Engineer: The target is a nuclease from Merismopedia glauca CCAP 1448/3: MNRKNAFYPFLFPVNFLANWASTLFSTVAVVTLIAPQATGQTQLLELSCPEQQKLLTQAAIGLEYPSESDYPLSYFRFSQIGSFPTASTFAYLVRSREPAIQINAEEFFQKATRIYPGMSQQQILTAKRFKVLEAALKANYTQLTIYRIGTVEVYIYIAGINSCGLTGLQTVEIET

The starting nanobody, numbered sequentially along its chain, is: EVQLVESGGGLVQAGGSLRLSCVASGIDDPLEFLAWYRQPPGNERDWVATISFSITLYADSVKGRFTVSRDNAKNTLYLQMNSLEPEDTATYYCWDALNGIWGQGTLVTVSS

Backbone model:
Amino acid sequence: MNRKNAFYPFLFPVNFLANWASTLFSTVAVVTLIAPQATGQTQLLELSCPEQQKLLTQAAIGLEYPSESDYPLSYFRFSQIGSFPTASTFAYLVRSREPAIQINAEEFFQKATRIYPGMSQQQILTAKRFKVLEAALKANYTQLTIYRIGTVEVYIYIAGINSCGLTGLQTVEIET
Amino acid sequence: EVQLVESGGGLVQAGGSLRLSCVASGIDDPLEFLAWYRQPPGNERDWVATISFSITLYADSVKGRFTVSRDNAKNTLYLQMNSLEPEDTATYYCWDALNGIWGQGTLVTVSS
């Protein structure tokens, strides 16, 4: 059952009370209409590959990944890759000899979207922009992963698989 | 808590027009990624149109006939539907991608 603001239950003002005098319940009748259940999964957008690129590029315009030197995010596509490679295979695919790891996309976005007390307005805006970017990515892919390649200049690939191949957004994190 | 309520559905003759509204409540900031979906009788829910930041995107079946827009001051998403065809008969839902919330839907029936 699809619920927006679930509300229960019935409430009586009782009060009664003496002997076997009845206890009154005030019942707020909750009319729960059982609508036809839409499928319970988030529906993917059915975009052409140029439209996917347009959506992700627009979601990333003016957004930079914060690190020691902030870099923009750019669309990438490997149209012939239909499944997630290992981190080492992905490094070979992008012609890198640097160390590569794969990290959980949920953990990546939890960090990128987190807002702490004391953040500047720009930092808060950036976190909100990453939340929108995450929504745009999840509207195009059922699963995401993160490839990180390198150690000081870390190339970050936010990657998914769909009918367009292995696609997503690439940026750079500078670690010192 | 975010809630979405659609309205503006009804019965219309083929070739006619309708304007659907989706009013959002319980939000702190304007919703940045909104979409319309539709569910024809006995079928799956299909994507219709998306509005995100400054871009609009449409399913091929509705391009040139439907226009999505929003009014952030009223927290309202609109779908202007022109040149309606019987194949447009469906329950229309608005969707907020950020919160994963659907509206309850509004029925559009297009008769010959």
């Amino acid at each position: 059952m699809n619920r927006k603001n679930a509300f229960y239950p019935f409430l009586f003002p009782v009060n009664f009370l003496a002997n076997w005098a009845s206890t009154l319940f005030s019942t707020v009748a909750v009319v729960t209409l059982i609508a036809p259940q839409a499928t319970g999964q988030t529906q993917l957008l059915e975009l052409s590959c140029p439209e996917q690129q347009k959506l992700l590029t627009q979601a990333a315009i003016g957004l930079e990944y914060p690190s020691e030197s902030d870099y923009p995010l750019s669309y990438f596509r490997f149209s012939q890759i239909g499944s997630f490679p290992t981190a080492s295979t992905f490094a070979y695919l992008v012609r890198s000899r640097e160390p590569a790891i794969q990290i959980n996309a949920e953990e990546f976005f939890q960090k990128a979207t987190r807002i702490y007390p004391g953040m500047s307005q720009q930092q808060i805006l950036t976190a909100k922009r990453f939340k929108v970017l995450e929504a745009a990515l999840k509207a195009n892919y059922t699963q995401l992963t993160i490839y990180r390649i390198g150690t000081v200049e870390v190339y970050i690939y936010i990657a998914g698989i769909n009918s367009c191949g292995l696609t997503g957004l690439q940026t750079v994190e500078i670690e010192t | 808590e975010v809630q979405l309520v659609e309205s503006g559905g009804g019965l219309v003759q083929a070739g006619g027009s309708l304007r659907l509204s989706c009013v959002a409540s319980g939000i702190d900031d304007p919703l940045e990624f909104l979409a319309w979906y539709r569910q024809p009788p006995g079928n799956e829910r299909d994507w219709v149109a998306t509005i995100s930041f400054s871009i609009t995107l449409y399913a091929d079946s509705v391009k040139g006939r439907f226009t999505v827009s929003r009014d952030n001051a009223k927290n309202t998403l609109y779908l202007q539907m022109n040149s309606l065809e019987p194949e447009d008969t469906a329950t229309y839902y608005c969707w907020d991608a950020l919160n994963g919330i659907w509206g309850q839907g509004t029925l559009v029936t297009v008769s010959s």

Analyst: All structures and outcomes here are computed predictions, not measurements.

Engineer: Should I expect F to Y at position 53 and L to W at position 98 to boost binding? Both old residues touch target V132, and L98 also meets target K131.

Analyst: No, expect a decline. The variant has no reliable pose, so contacts cannot explain why.

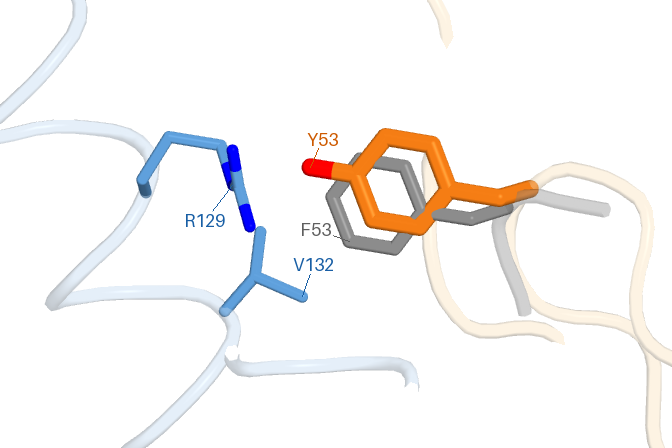
F to Y at position 53 is shown near target R129 and V132, with the old side chain gray, the new orange and the target blue. Dashes in these pictures mark polar contacts in a single prediction; only those that persist from model to model count as bonds in the text.

Engineer: Would you expect I to L at position 55 and L to V at position 98 to destabilise the complex? Binder I55 rests on target K54, L55 and Q58, and binder L98 on target K131 and V132.

Analyst: No, it is likely stabilised greatly, and this becomes the parent sequence. Both positions keep their partners, though binder W95 leaves target T42. The reshaped hydrophobic side chains may fit the helices better, but neither earns separate credit.

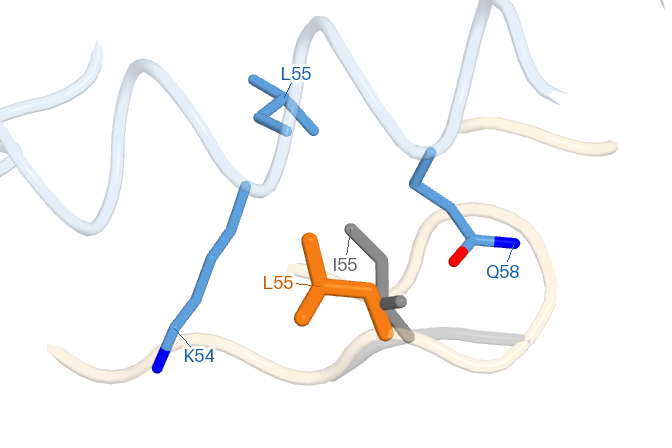
I to L at position 55 is shown with target K54, L55 and Q58.

Engineer: Binder S52 grazes target L55 and Q58, and binder Y58 grazes target E51. With S to K at position 52 and Y to R at position 58, is predicted binding tighter than the parent's?

Analyst: No, it is predicted to be far weaker, with no dependable pose. Placing a charge beside hydrophobic target L55 may be costly.

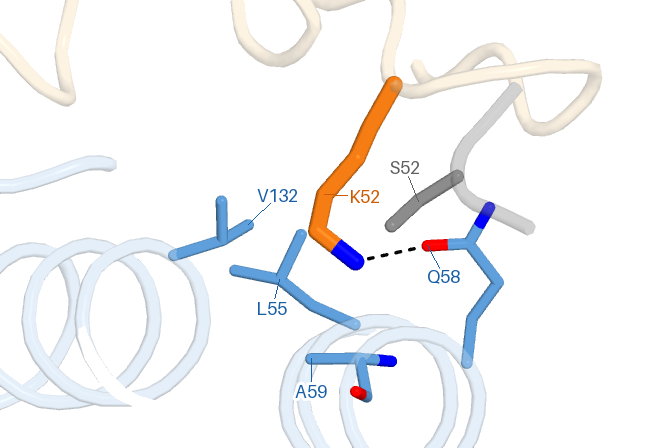
S to K at position 52 is shown with target L55, Q58, A59 and V132.

Engineer: Binder D29 forms a salt bridge with target K128, while S52 skims target L55 and Q58. True or false: D to S at position 29 with S to R at position 52 is predicted to favor binding.

Analyst: False; predicted binding falls sharply, and the placement is uncertain. Removing the bridge or crowding in an arginine could be responsible.

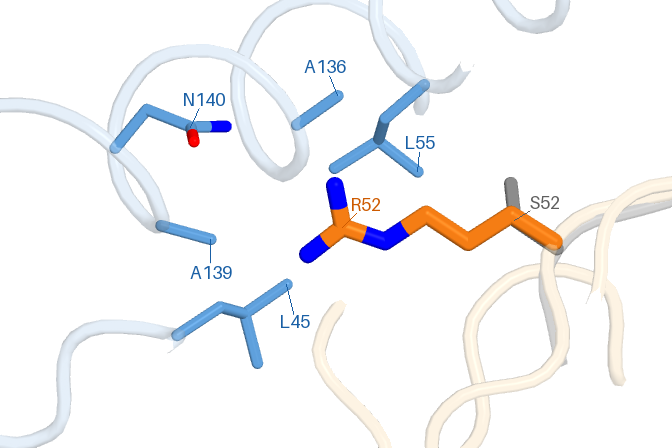
S to R at position 52 is shown near target L45, L55, A136 and A139.

Engineer: Should I prioritize E to I at position 32 with F to Y at position 53? Both old residues contact target V132, and F53 also meets target Q58.

Analyst: Yes, predicted binding rises, making this the parent sequence. Those contacts persist, Y53 adds a hydrogen bond to target R129, and binder Y37 gains one to the backbone of target L44. Isoleucine plausibly suits a valine neighbour better than glutamate does. Tyrosine's earlier setback may reflect the accompanying W98 or the different parent.

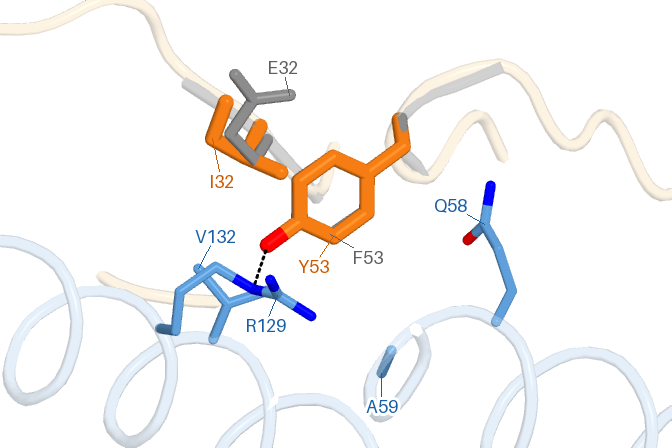
F to Y at position 53 and E to I at position 32 are shown with target Q58, R129 and V132.

Engineer: Binder T50 contacts target L45, and Y53 engages target Q58, R129 and V132. Is T to N at position 50 with Y to W at position 53 a predicted gain-of-binding variant?

Analyst: No, it is predicted to lose heavily. The pose shifts, N50 only brushes target L55, and W53 lies against target Q58, A59 and V132. Both newly gained hydrogen bonds disappear, which probably contributes.

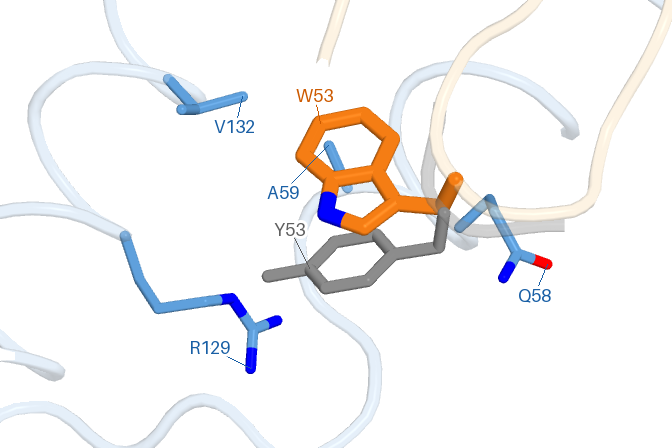
Y to W at position 53 is shown with target Q58, A59, R129 and V132.

Engineer: Binder L57 sits against target L47, E51 and L55, and V98 against target K131 and V132. Should I expect L to I at position 57 with V to L at position 98 to boost binding?

Analyst: No, expect a steep decline. No trustworthy pose emerges. Both swaps preserve hydrophobicity, so shape may be what matters.

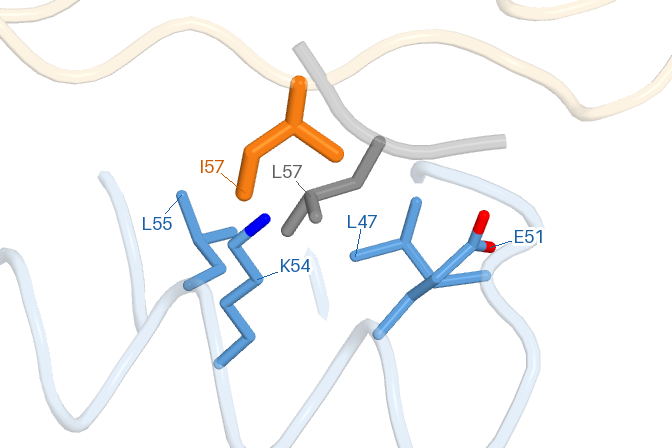
L to I at position 57 is shown with target L47, E51, K54 and L55.

Engineer: Would you expect Y to N at position 53 with G to A at position 100 to destabilise the complex? Y53 engages target Q58, R129 and V132; G100 has no steady partner.

Analyst: Yes, it is likely destabilised severely. N53 merely grazes target Q58, and A100 finds no lasting contact. Asparagine seems too short to replace the ring.

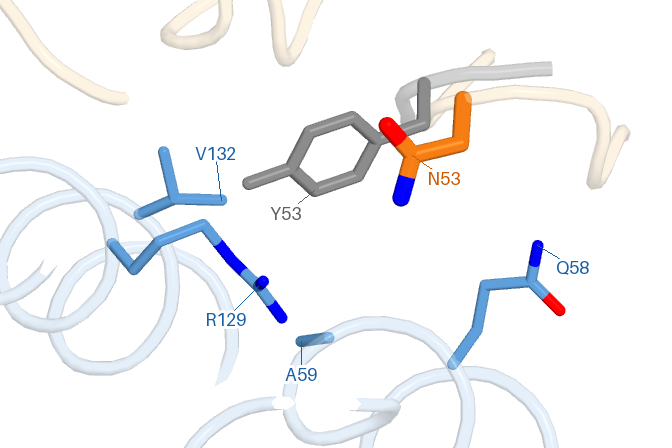
Y to N at position 53 is shown with target Q58, A59, R129 and V132.

Engineer: Binder D29 pairs with target K128, and binder L55 touches target K54, L55 and Q58. Does D to F at position 29 with L to P at position 55 tighten modelled binding?

Analyst: No, modelled binding is much weaker, with no settled pose. Phenylalanine cannot form the salt bridge, and proline may distort CDR2.

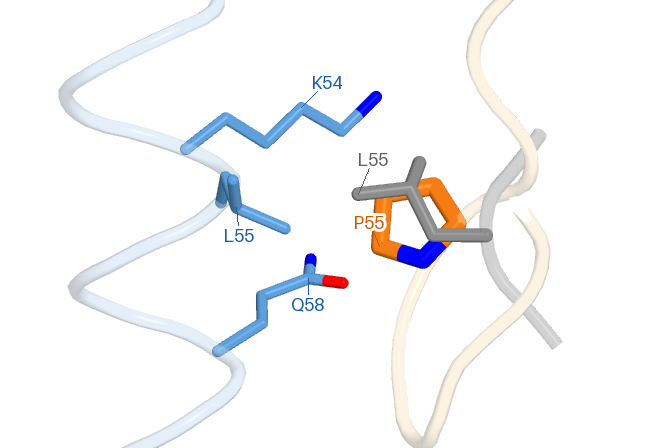
L to P at position 55 is shown with target K54, L55 and Q58.

Engineer: Binder S54 brushes target Q58, and W95 now rests on target Q43. True or false: S to W at position 54 with W to T at position 95 is expected to favor binding.

Analyst: False; expect it to disfavor binding strongly. The pose is unresolved, but bulk may be unwelcome at 54 or missed at 95.

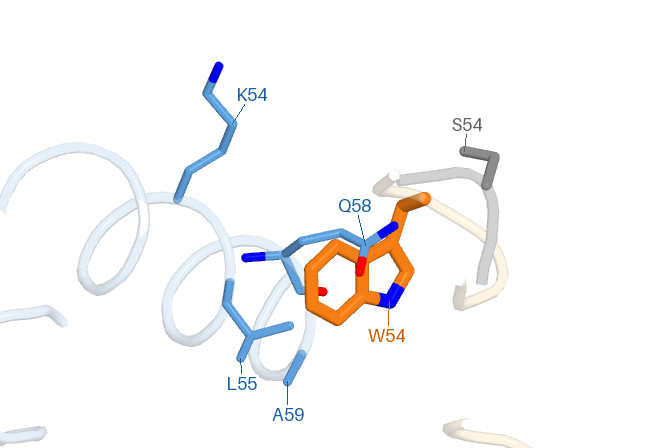
S to W at position 54 is shown with target K54, L55, Q58 and A59.

Engineer: Should I prioritize T to P at position 50 with Y to F at position 58? T50 meets target L45, while Y58 scarcely reaches target E51.

Analyst: No, predicted binding drops steeply, without a credible pose. Proline might disturb the backbone leading into CDR2.

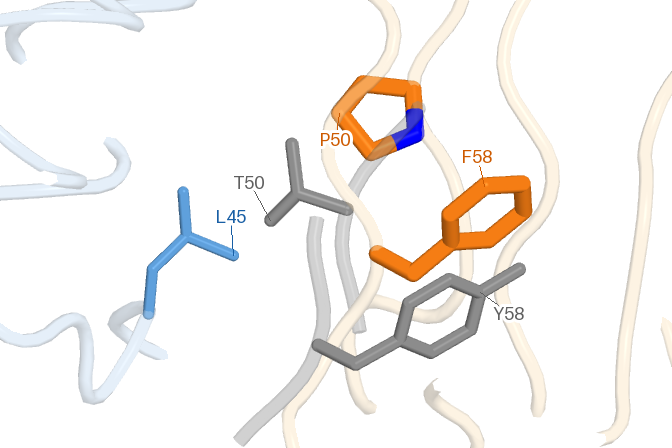
T to P at position 50 and Y to F at position 58 are shown with target L45.

Engineer: Is Y to R at position 53 with V to L at position 98 an expected gain? Y53 engages target Q58, R129 and V132; V98 touches target K131 and V132.

Analyst: No, a large binding loss is predicted, and placement is unreliable. Arginine may repel target R129, and restoring leucine again accompanies a loss.

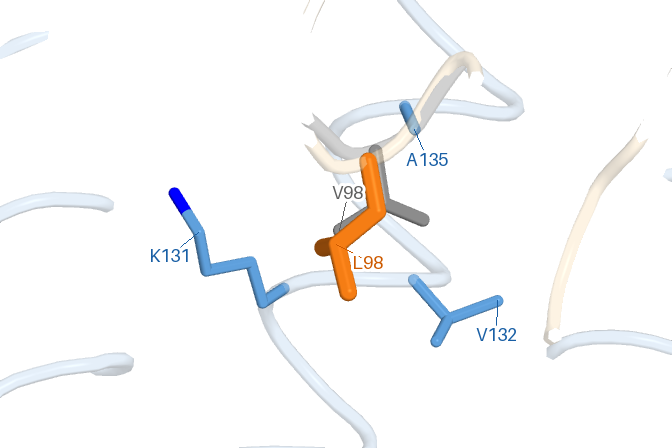
V to L at position 98 is shown with target K131, V132 and A135.

Engineer: Binder F33 nestles among target L45, L55, A135, A136 and A139, and W95 meets target Q43. Should I expect a boost from F to M at position 33 with W to H at position 95?

Analyst: No, expect a large decline, with no clear pose. Flexible methionine may fill that hydrophobic patch less well than phenylalanine.

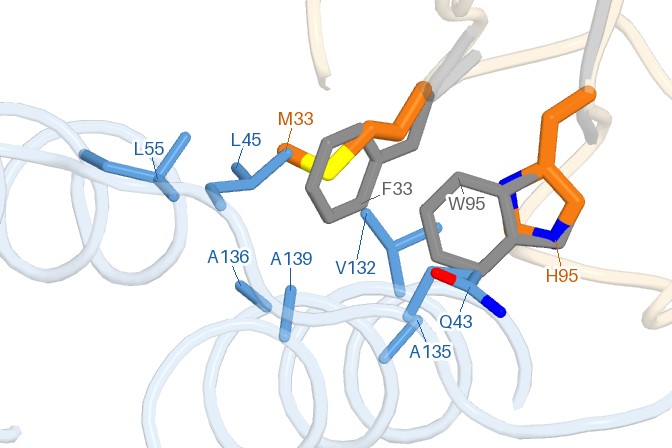
F to M at position 33 and W to H at position 95 are shown with target Q43, L45, L55 and A136.

Engineer: Would you expect L to Y at position 55 with W to T at position 95 to destabilise the complex? The leucine contacts target K54, L55 and Q58, and the tryptophan target Q43.

Analyst: Yes, probably by a lot, and no firm pose emerges. Every variant replacing W95 so far fares poorly, suggesting its ring matters, though each includes another swap.

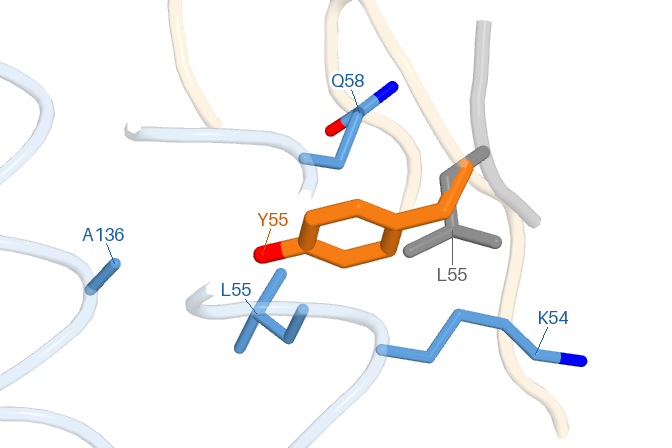
L to Y at position 55 is shown with target K54, L55, Q58 and A136.

Engineer: In this parent, S52 hydrogen-bonds to target Q58, and G100 lacks a steady partner. Does S to L at position 52 with G to E at position 100 tighten predicted binding?

Analyst: Yes, it is predicted to bind more tightly and becomes the parent sequence. L52 lies against target L55, Q58 and A59, and E100 forms a salt bridge with target K138. Together these apparently outweigh losing serine's hydrogen bonds, W95's contact with target Q43 and V98's with target K131.

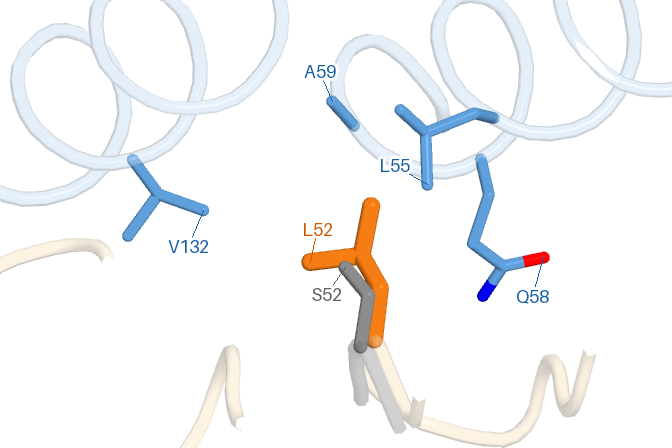
S to L at position 52 is shown with target L55, Q58, A59 and V132.

Engineer: Binder L52 and L55 together cover target K54, L55, Q58 and A59. True or false: L to A at position 52 with L to Q at position 55 is predicted to favor binding.

Analyst: False; predicted binding suffers greatly. Q55 keeps its neighbours and hydrogen-bonds to the backbone of target L55, but A52 hardly reaches the helix. Binder F33 also loses target L55, and T50 loses target L45. Reduced hydrophobic packing probably dominates.

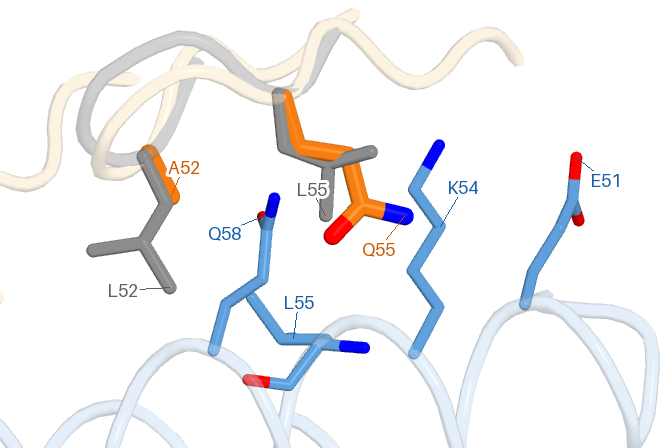
L to A at position 52 and L to Q at position 55 are shown with target K54, L55 and Q58.

Engineer: Should I prioritize Y to N at position 53 with E to Q at position 100? Y53 engages target Q58, R129 and V132, and E100 pairs with target K138.

Analyst: No, predicted binding falls. N53 retains only target Q58, and Q100 just brushes target Q41 and K138. Binder W95 and V98 regain their lost contacts, apparently too little to replace the ring and charge.

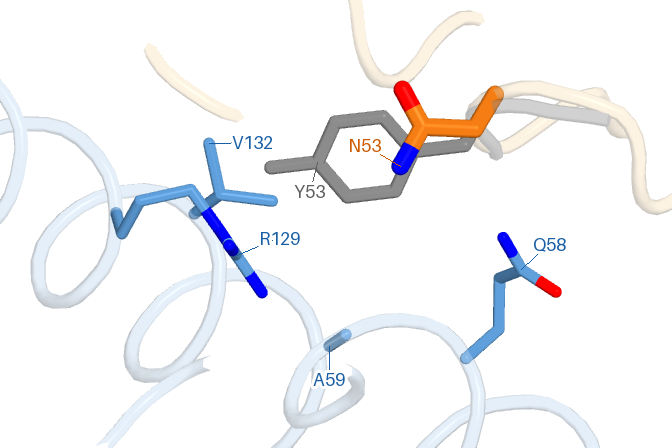
Y to N at position 53 is shown with target Q58, A59, R129 and V132.

Engineer: Binder F33 contacts target L45, L55, A135, A136 and A139, while A97 grazes target A135. Is F to W at position 33 with A to N at position 97 a predicted gain?

Analyst: No, a large binding loss is predicted. N97 still only grazes target A135, the pose shifts, and both W33 and binder T50 lose target L45. Tryptophan may be too large here.

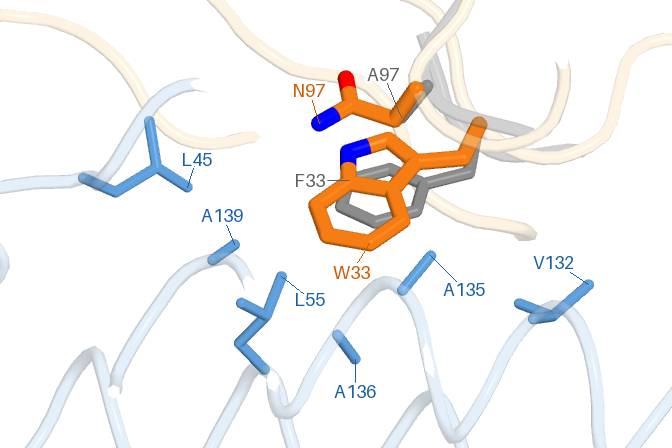
F to W at position 33 and A to N at position 97 are shown with target L45, L55, A135 and A139.

Engineer: Which design ranks best overall?

Analyst: It carries I32, L52, Y53, L55, V98 and E100, and is predicted to bind far better than the start: EVQLVESGGGLVQAGGSLRLSCVASGIDDPLIFLAWYRQPPGNERDWVATILYSLTLYADSVKGRFTVSRDNAKNTLYLQMNSLEPEDTATYYCWDAVNEIWGQGTLVTVSS

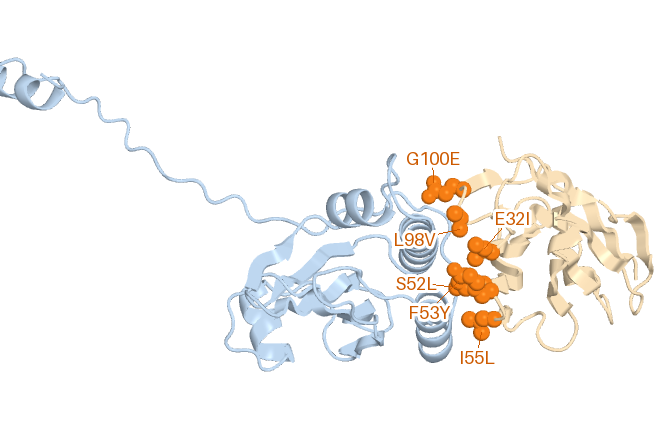
The final complex shows the target in pale blue, the binder in pale orange and the changed side chains as orange spheres.

Engineer: What does this target want from a binder?

Analyst: The predictions favor a closely fitted hydrophobic centre: binder F33 between target L45, L55 and the alanine patch, leucines at 52, 55 and 57 around target L55, and binder I32 and V98 against target V132. At 53 they favor tyrosine, which supplies both packing and a hydrogen bond to target R129. Around that centre, binder D29, K63 and E100 pair with oppositely charged target K128, E51 and K138, while binder Y37, W47, T50 and W102 cover the target loop from Q43 to L47.

They disfavor positive charge at 52, proline at 50 or 55, leucine or tryptophan at 98, and replacing F33, Y53 or W95. Since all swaps come in pairs, each single-position preference remains an inference.